# Substitution by substitution: a minibinder for a *Rhizophagus irregularis* protein

Here is our target, a homeodomain-like domain-containing protein from *Rhizophagus irregularis*, possibly just one domain of it: MARAFSEDLKWRIIYLHHDGYSRIKIARLLHISKCTVDNILQIYVQWGTILRELVKDKVDWYLDKLVGELE

And here is our starting design, a minibinder of 88 residues: MSPREVYERYRRAVEALAERLLRSARRRGDREREERLRRFRRIFERASRELARQAASLSPEQAEFYYNQHAFRVRKLLRALERLGRRQ

Backbone model:
């Protein structure tokens, strides 16, 4: 139960970040400290870096190519 | 909602919109747009299959971040497709 709550909260922080909310606004919306938001987003950025180096496939390239062709 | 569920929701939205736009182009006789949308659908389907294959080779935690990363790229694609539909 505590693990499921923590995972849900983690992804809510990440999704709000992608929607353009500032870290302070995220903290206020979720009733958590800004420090918690900062820590979660720092871990998220680290994972993005790790995956970019670990997974060298063409999926991102195909998707970016498709966006460019539609504009 | 899990990252995989978010990704699948956007993927299905792209498929649905591309099909609607393809039908519209076909009805209007817009052969250039029809062919462009057919090509888009083929490439998107291939990209989707490759994404699923790559995700299956990752640990569950890695796969969650991988789906999340691509969910937002597919959302960008959905927005571009919406813009294409408005230019008609």
């Amino acid at each position: 139960m505590a693990r499921a709550f923590s995972e849900d909260l983690k992804w809510r922080i990440i999704y709000l970040h992608h929607d353009g909310y500032s870290r302070i606004k995220i903290a206020r919306l979720l009733h958590i400290s800004k420090c918690t938001v900062d820590n979660i987003l720092q871990i998220y950025v680290q994972w993005g870096t790790i995956l970019r180096e670990l997974v060298k496939d063409k999926v991102d390239w195909y998707l970016d190519k498709l966006v460019g062709e539609l504009e | 909602m899990s990252p995989r569920e978010v990704y699948e929701r956007y993927r299905r939205a792209v498929e649905a919109l591309a099909e609607r736009l393809l039908r519209s182009a076909r009805r209007r006789g817009d052969r250039e747009r029809e062919e462009r949308l057919r090509r888009f659908r083929r490439i998107f389907e291939r990209a989707s299959r490759e994404l699923a294959r790559q995700a299956a080779s990752l640990s569950p935690e890695q796969a969650e971040f991988y789906y999340n990363q691509h969910a937002f790229r597919v959302r960008k694609l959905l927005r571009a497709l919406e813009r294409l539909g408005r230019r008609q």

The site is mostly helical. One part is rich in the target's aromatic residues, including W11, Y15, Y44 and W47. The other runs from L51 to the end of the chain and mixes leucines and valines with charged side chains.

Every structure we discuss, and every gain, loss or tie, is a computational estimate rather than a measurement. Each round makes its substitutions in the running best, initially the starting design, which has no reliably modelled position on the target.

## Round 1: F65Y

For F65Y, the predicted outcome is a large gain of affinity. The binder now settles into a definite pose. Y65, in its third helix, lies against the target's W11, Y44 and W47 and makes a hydrogen bond to K10. Tyrosine is just phenylalanine plus a hydroxyl, so we can infer that this aromatic patch rewards a ring with a polar tip. We carry Y65 forward.

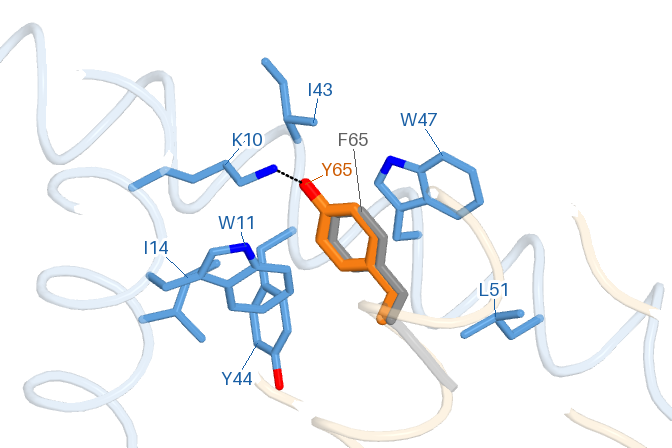
F65Y near the target's K10, W11, Y44 and W47, with the old side chain in gray, the new one in orange and target residues in blue. Each close-up shows one of several predicted models, with close polar atoms joined by dashes; only those that persist from model to model count as bonds in the text.

## Round 2: E50L and L58T

With E50L and L58T, predicted affinity falls far below the running best. Before the change, the binder's E50, in the second helix, only grazes the target's V59, while its loop residue L58 rests on the target's L54 and V55. Afterwards there is no dependable pose. Losing the leucine's hydrophobic contact is a plausible cause, but this round cannot separate the two substitutions. We keep neither.

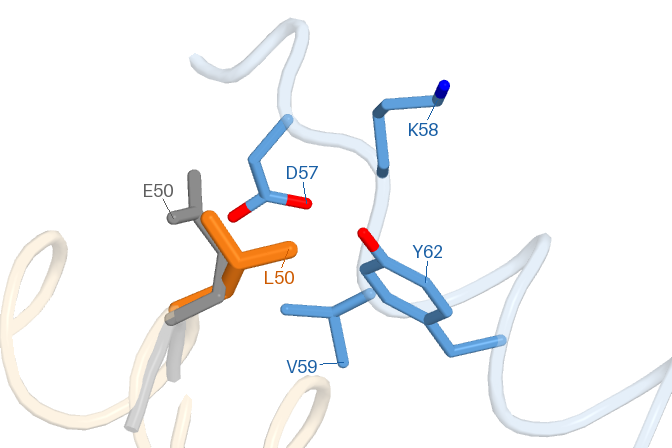
E50L near the target's D57, K58, V59 and Y62, with the variant laid onto the earlier design's pose.

## Round 3: L58H

Against the target, the L58H variant is predicted to perform far worse than the running best. Again the binder cannot be placed with confidence. Histidine is flat and fairly polar, and probably a poor replacement for leucine against the target's greasy L54 and V55. L58 stays.

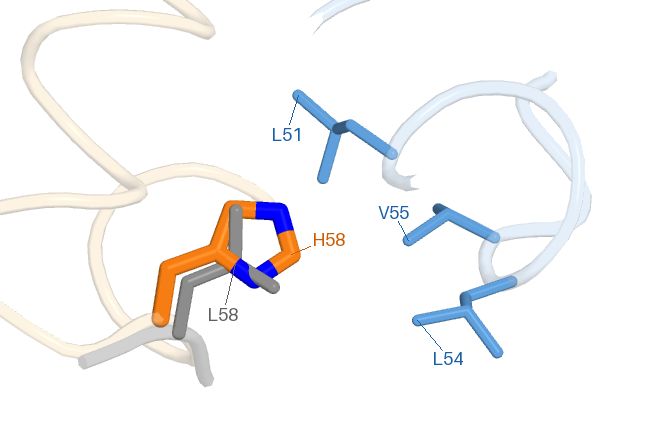
L58H beside the target's L51, L54 and V55.

## Round 4: Q54M and L84F

If Q54M and L84F go ahead, we expect the running best to be outperformed as a binder. In the second helix, Q54 touches the target's V55; methionine keeps that contact and also reaches D57. In the third helix, L84 just brushes the target's L70, whereas phenylalanine packs against it. Both changes plausibly bury more nonpolar surface, though we cannot divide the credit. Both go forward.

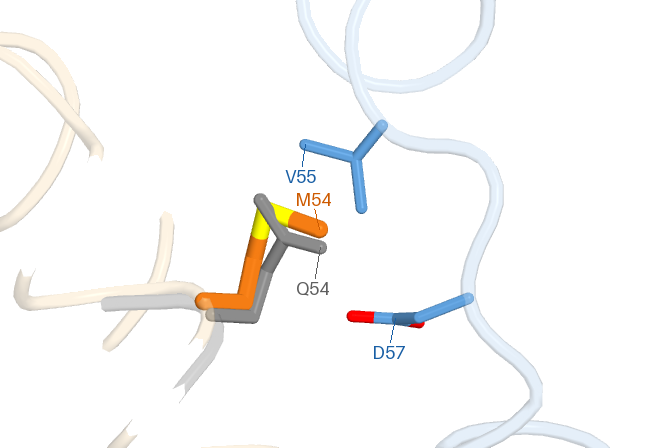
Q54M beside the target's V55 and D57.

## Round 5: E64F

Our prediction for E64F is probably a much worse binder. E64, in the third helix, lies against the target's W11 and close to E7, another negative charge. Phenylalanine removes that pairing, but touches E7 instead of W11.

The neighbours shift too. The binder's M1 and V6 lose the target's Y15, and Q62 loses L54, while V6 and F72 pick up W11, and N68 picks up I14. That rearrangement seems to cost more than relieving any repulsion gains. We keep E64.

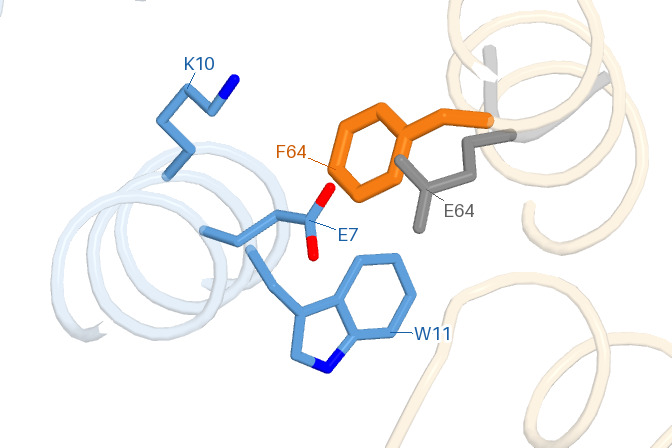
E64F near the target's E7, K10 and W11.

## Round 6: Y65F

Introduced into the binder, Y65F gives a predicted affinity that is severely compromised. The ring still sits against the target's W11, Y44 and W47, but the hydrogen bond to K10 is gone, as is the contact between the binder's Q62 and the target's L54. Since the aromatic packing survives, the hydroxyl looks like the deciding feature. Y65 stays.

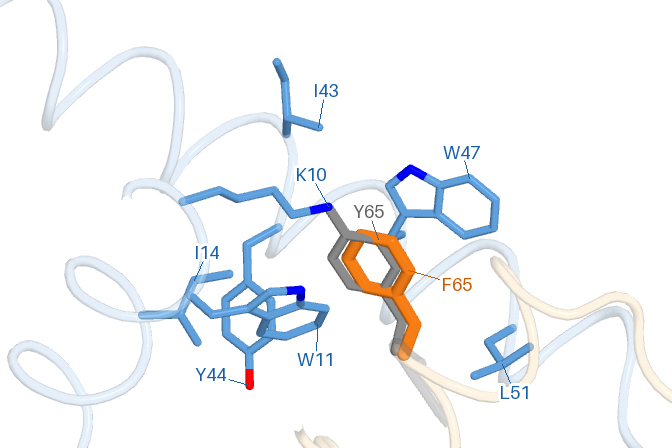
Y65F among the target's K10, W11, Y44 and W47.

## Round 7: R46Q

For R46Q, the predicted outcome is essentially no change in affinity. Arginine, in the second helix, lies along the target's Y62, and the shorter glutamine hardly reaches it. Apparently that contact contributes little. A tie does not displace the running best, so R46 remains.

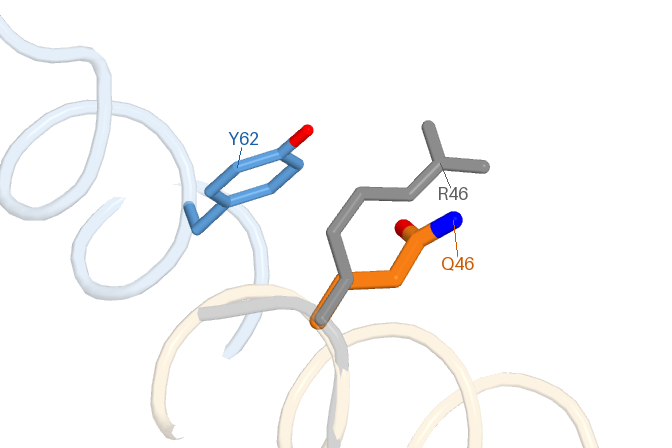
R46Q beside the target's Y62.

## Round 8: L58T

With L58T alone, modelled affinity is greatly diminished versus the running best. Leucine here contacts the target's L54; with the smaller, more polar threonine, no convincing pose emerges. So this substitution could explain round 2 by itself, leaving E50L unjudged. Like histidine, threonine may lose hydrophobic packing or unsettle the binder's loop. We keep L58.

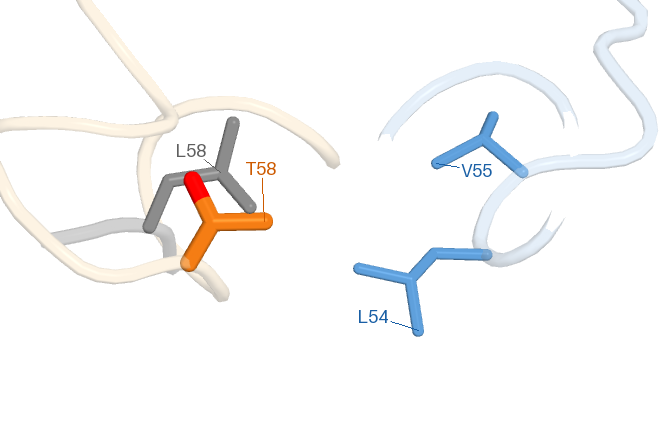
L58T beside the target's L54 and V55.

## Round 9: L77V

Against the target, the L77V variant is expected to perform about on par with the running best. L77, in the third helix, meets the target's L66 and V67. Valine keeps V67 and trades L66 for L63, and the binder's A80 also comes against V67. This hydrophobic stretch seems able to accommodate either side chain. We stay with L77.

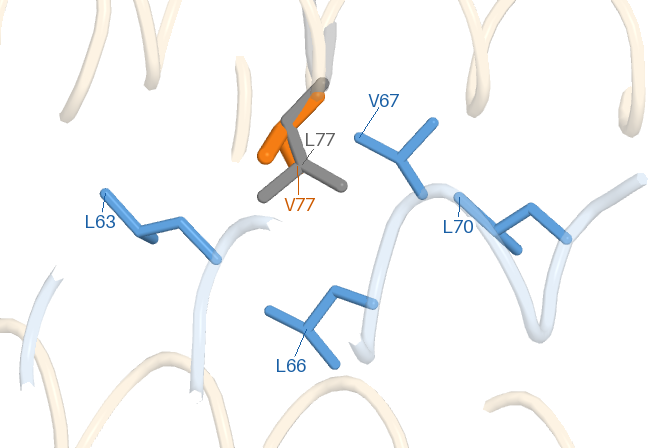
L77V near the target's L63, L66, V67 and L70.

## Round 10: N68V

If N68V goes ahead, the prediction is that it outperforms the running best. N68, in the third helix, touches the target's W11 and hydrogen-bonds to Y44. Valine gives up that bond but nestles against W11, Y15 and Y44. The binder's Q69 also gains contact with Y44, while Q62 and Y66 let go of the target's L54 and V55, respectively.

Among these rings, compact nonpolar packing appears to be worth more than the asparagine's hydrogen bond. V68 joins the running best.

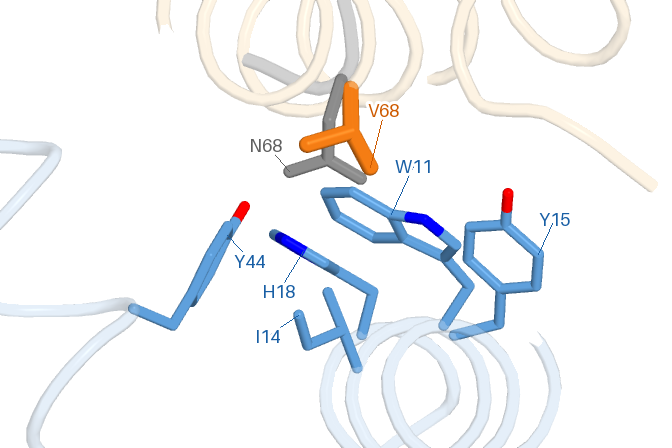
N68V among the target's W11, I14, Y15, H18 and Y44.

## Round 11: Y65F

Our prediction for Y65F, now with V68 in place, is probably a worse binder. Once more the ring keeps the target's W11, Y44 and W47 and loses the hydrogen bond to K10. The penalty is smaller than in round 6, perhaps because valine helps secure this patch. Y65 is retained.

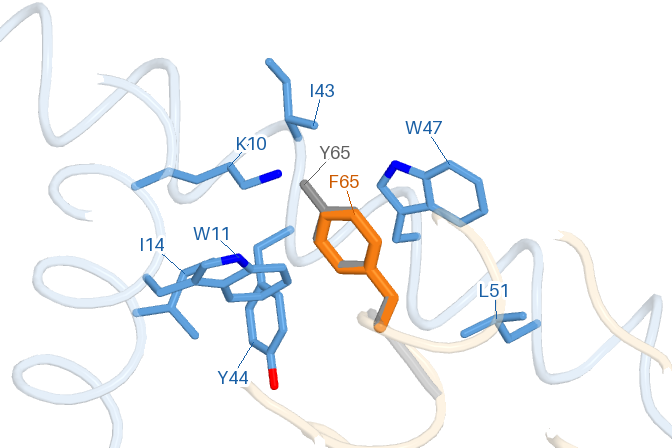
Y65F near the target's K10, W11, Y44 and W47.

## Round 12: F44L

Introduced into the binder, F44L gives a predicted affinity that is roughly conserved. Either side chain, projecting from the second helix, packs against the target's L66. Meanwhile the binder's E50 comes against the target's V59 and the similarly charged D57. An aromatic ring seems unnecessary for covering L66, but with no gain we keep F44.

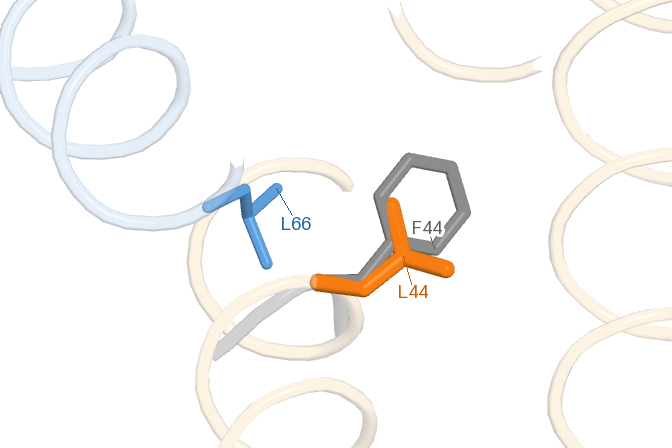
F44L beside the target's L66.

## Round 13: M1F and I43V

For M1F with I43V, the predicted outcome is little or no change in affinity. The binder's first residue hydrogen-bonds to the target's Y15 through the backbone, and that bond survives the new side chain. In the second helix, trimming I43 to valine loses the target's K65 but keeps Y62 and L66, while the binder's A80 gains L70. The main contacts persist, which may explain the tie. Neither substitution is adopted.

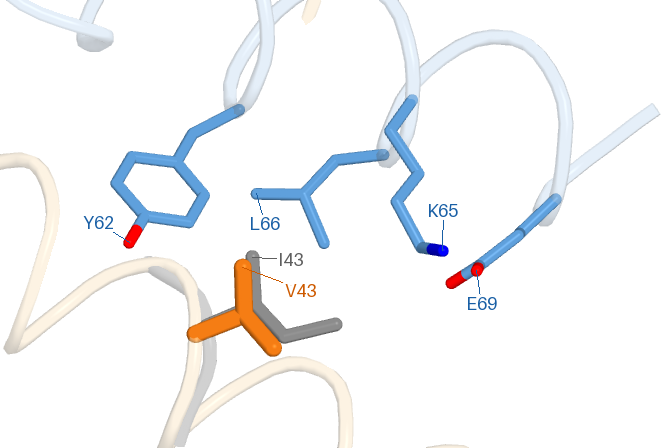
I43V near the target's Y62, K65, L66 and E69.

## Round 14: R39L and V68A

With R39L and V68A, predicted affinity drops below the running best. R39, in the second helix, forms a salt bridge with the target's E69; leucine still touches E69 but has no charge to offer. Alanine at the binder's position 68 keeps the target's W11 and falls short of Y15 and Y44. The binder's E50 gains contact with the target's V59. Either loss could account for the result, and we keep both R39 and V68.

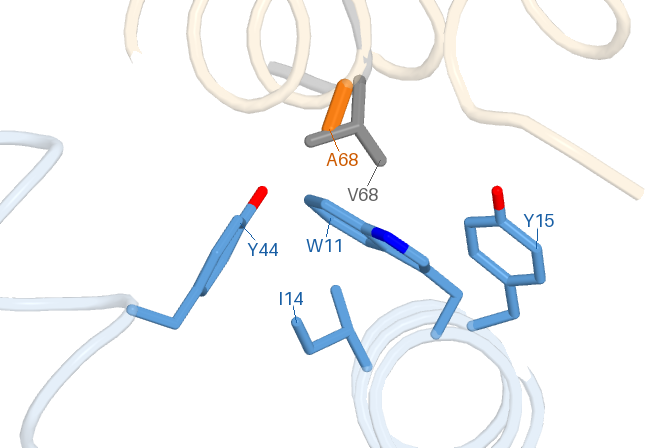
V68A among the target's W11, I14, Y15 and Y44.

## Round 15: V68Y

Against the target, the V68Y variant is predicted to do far worse than the running best. Tyrosine contacts the target's W11 and I14, giving up valine's hold on Y15 and Y44. The binder's M1 also loses its backbone hydrogen bond to Y15, although Y66 regains the target's V55. The ring is probably too large for the space valine fills. V68 stays.

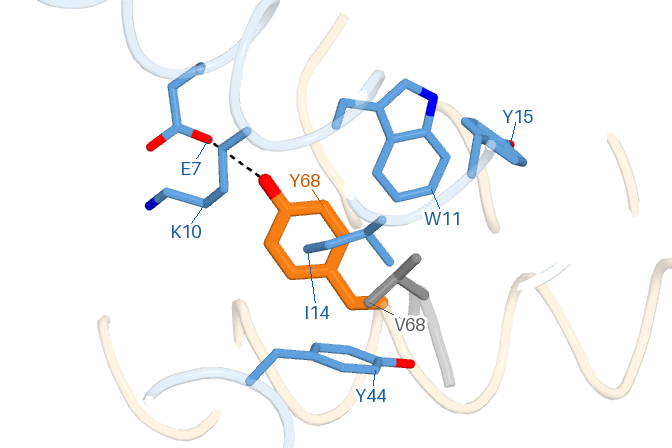
V68Y near the target's W11, I14, Y15 and Y44.

## Round 16: E64F and L77P

If E64F and L77P go ahead, we expect the running best to remain by far the better binder. F64 again touches the target's E7 instead of W11, and the binder's M1 and V6 move from Y15 to W11. P77 keeps the target's L66 but loses V67. Elsewhere, the binder's M54 loses the target's D57, and R36 gains a hydrogen bond to the backbone of L70.

Proline tends to disrupt a helix, but E64F alone already brings a large predicted loss in round 5, so we cannot tell what proline adds. Neither is kept.

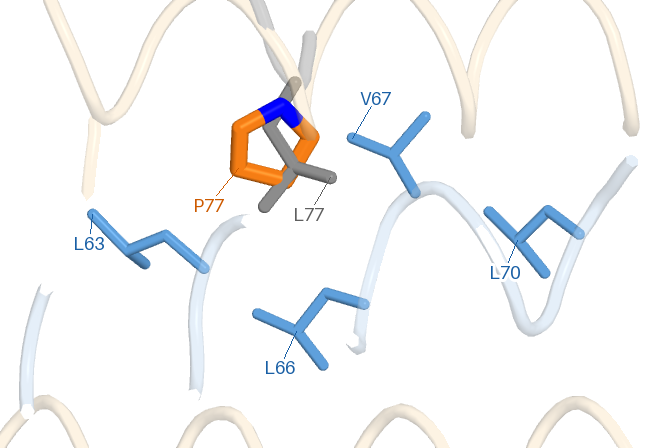
L77P near the target's L63, L66, V67 and L70.

## F65Y, Q54M, L84F and N68V together

The overall best is the design from round 10. It has a confidently modelled interface and is predicted to bind far better than the starting design.

Here is its sequence: MSPREVYERYRRAVEALAERLLRSARRRGDREREERLRRFRRIFERASRELARMAASLSPEQAEYYYVQHAFRVRKLLRALERFGRRQ

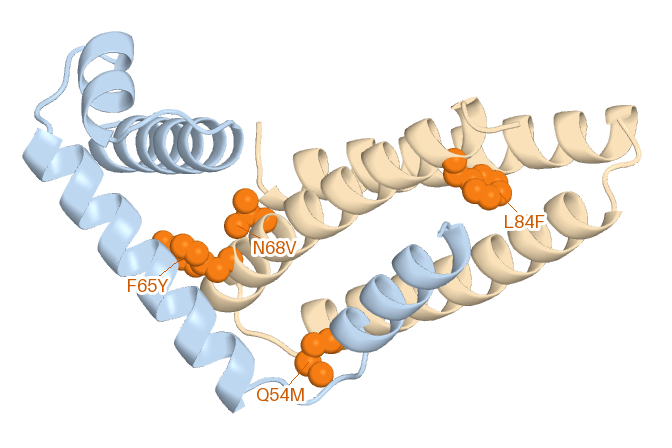
The whole final complex, with the target in pale blue, the binder in pale orange and the side chains that differ from the start as orange spheres.

## What this target wants

So what do the predictions favor? At the target's aromatic patch, they favor tyrosine at binder position 65, with its ring against W11, Y44 and W47 and its hydroxyl available to K10. Beside it, position 68 does best with a compact hydrophobic side chain: valine, which spans the target's W11, Y15 and Y44.

Along the target's L66, V67 and L70, they favor a nonpolar face, supplied by the binder's F40, I43, F44, L77, L81 and F84. Somewhat smaller hydrophobic residues are tolerated at 43, 44 and 77, while F84 and M54 are supported only as a pair. The model also pairs the binder's R39 with the target's E69, R73 with D60 and D64, and R75 with D19, though none of these salt bridges is tested alone.

Finally, the predictions argue against removing the hydroxyl at binder position 65, crowding 68 with tyrosine, or putting phenylalanine at 64, even though the glutamate there sits near a like charge. They also favor leucine over histidine or threonine at 58, although that leucine is not among the final model's contacts with the target.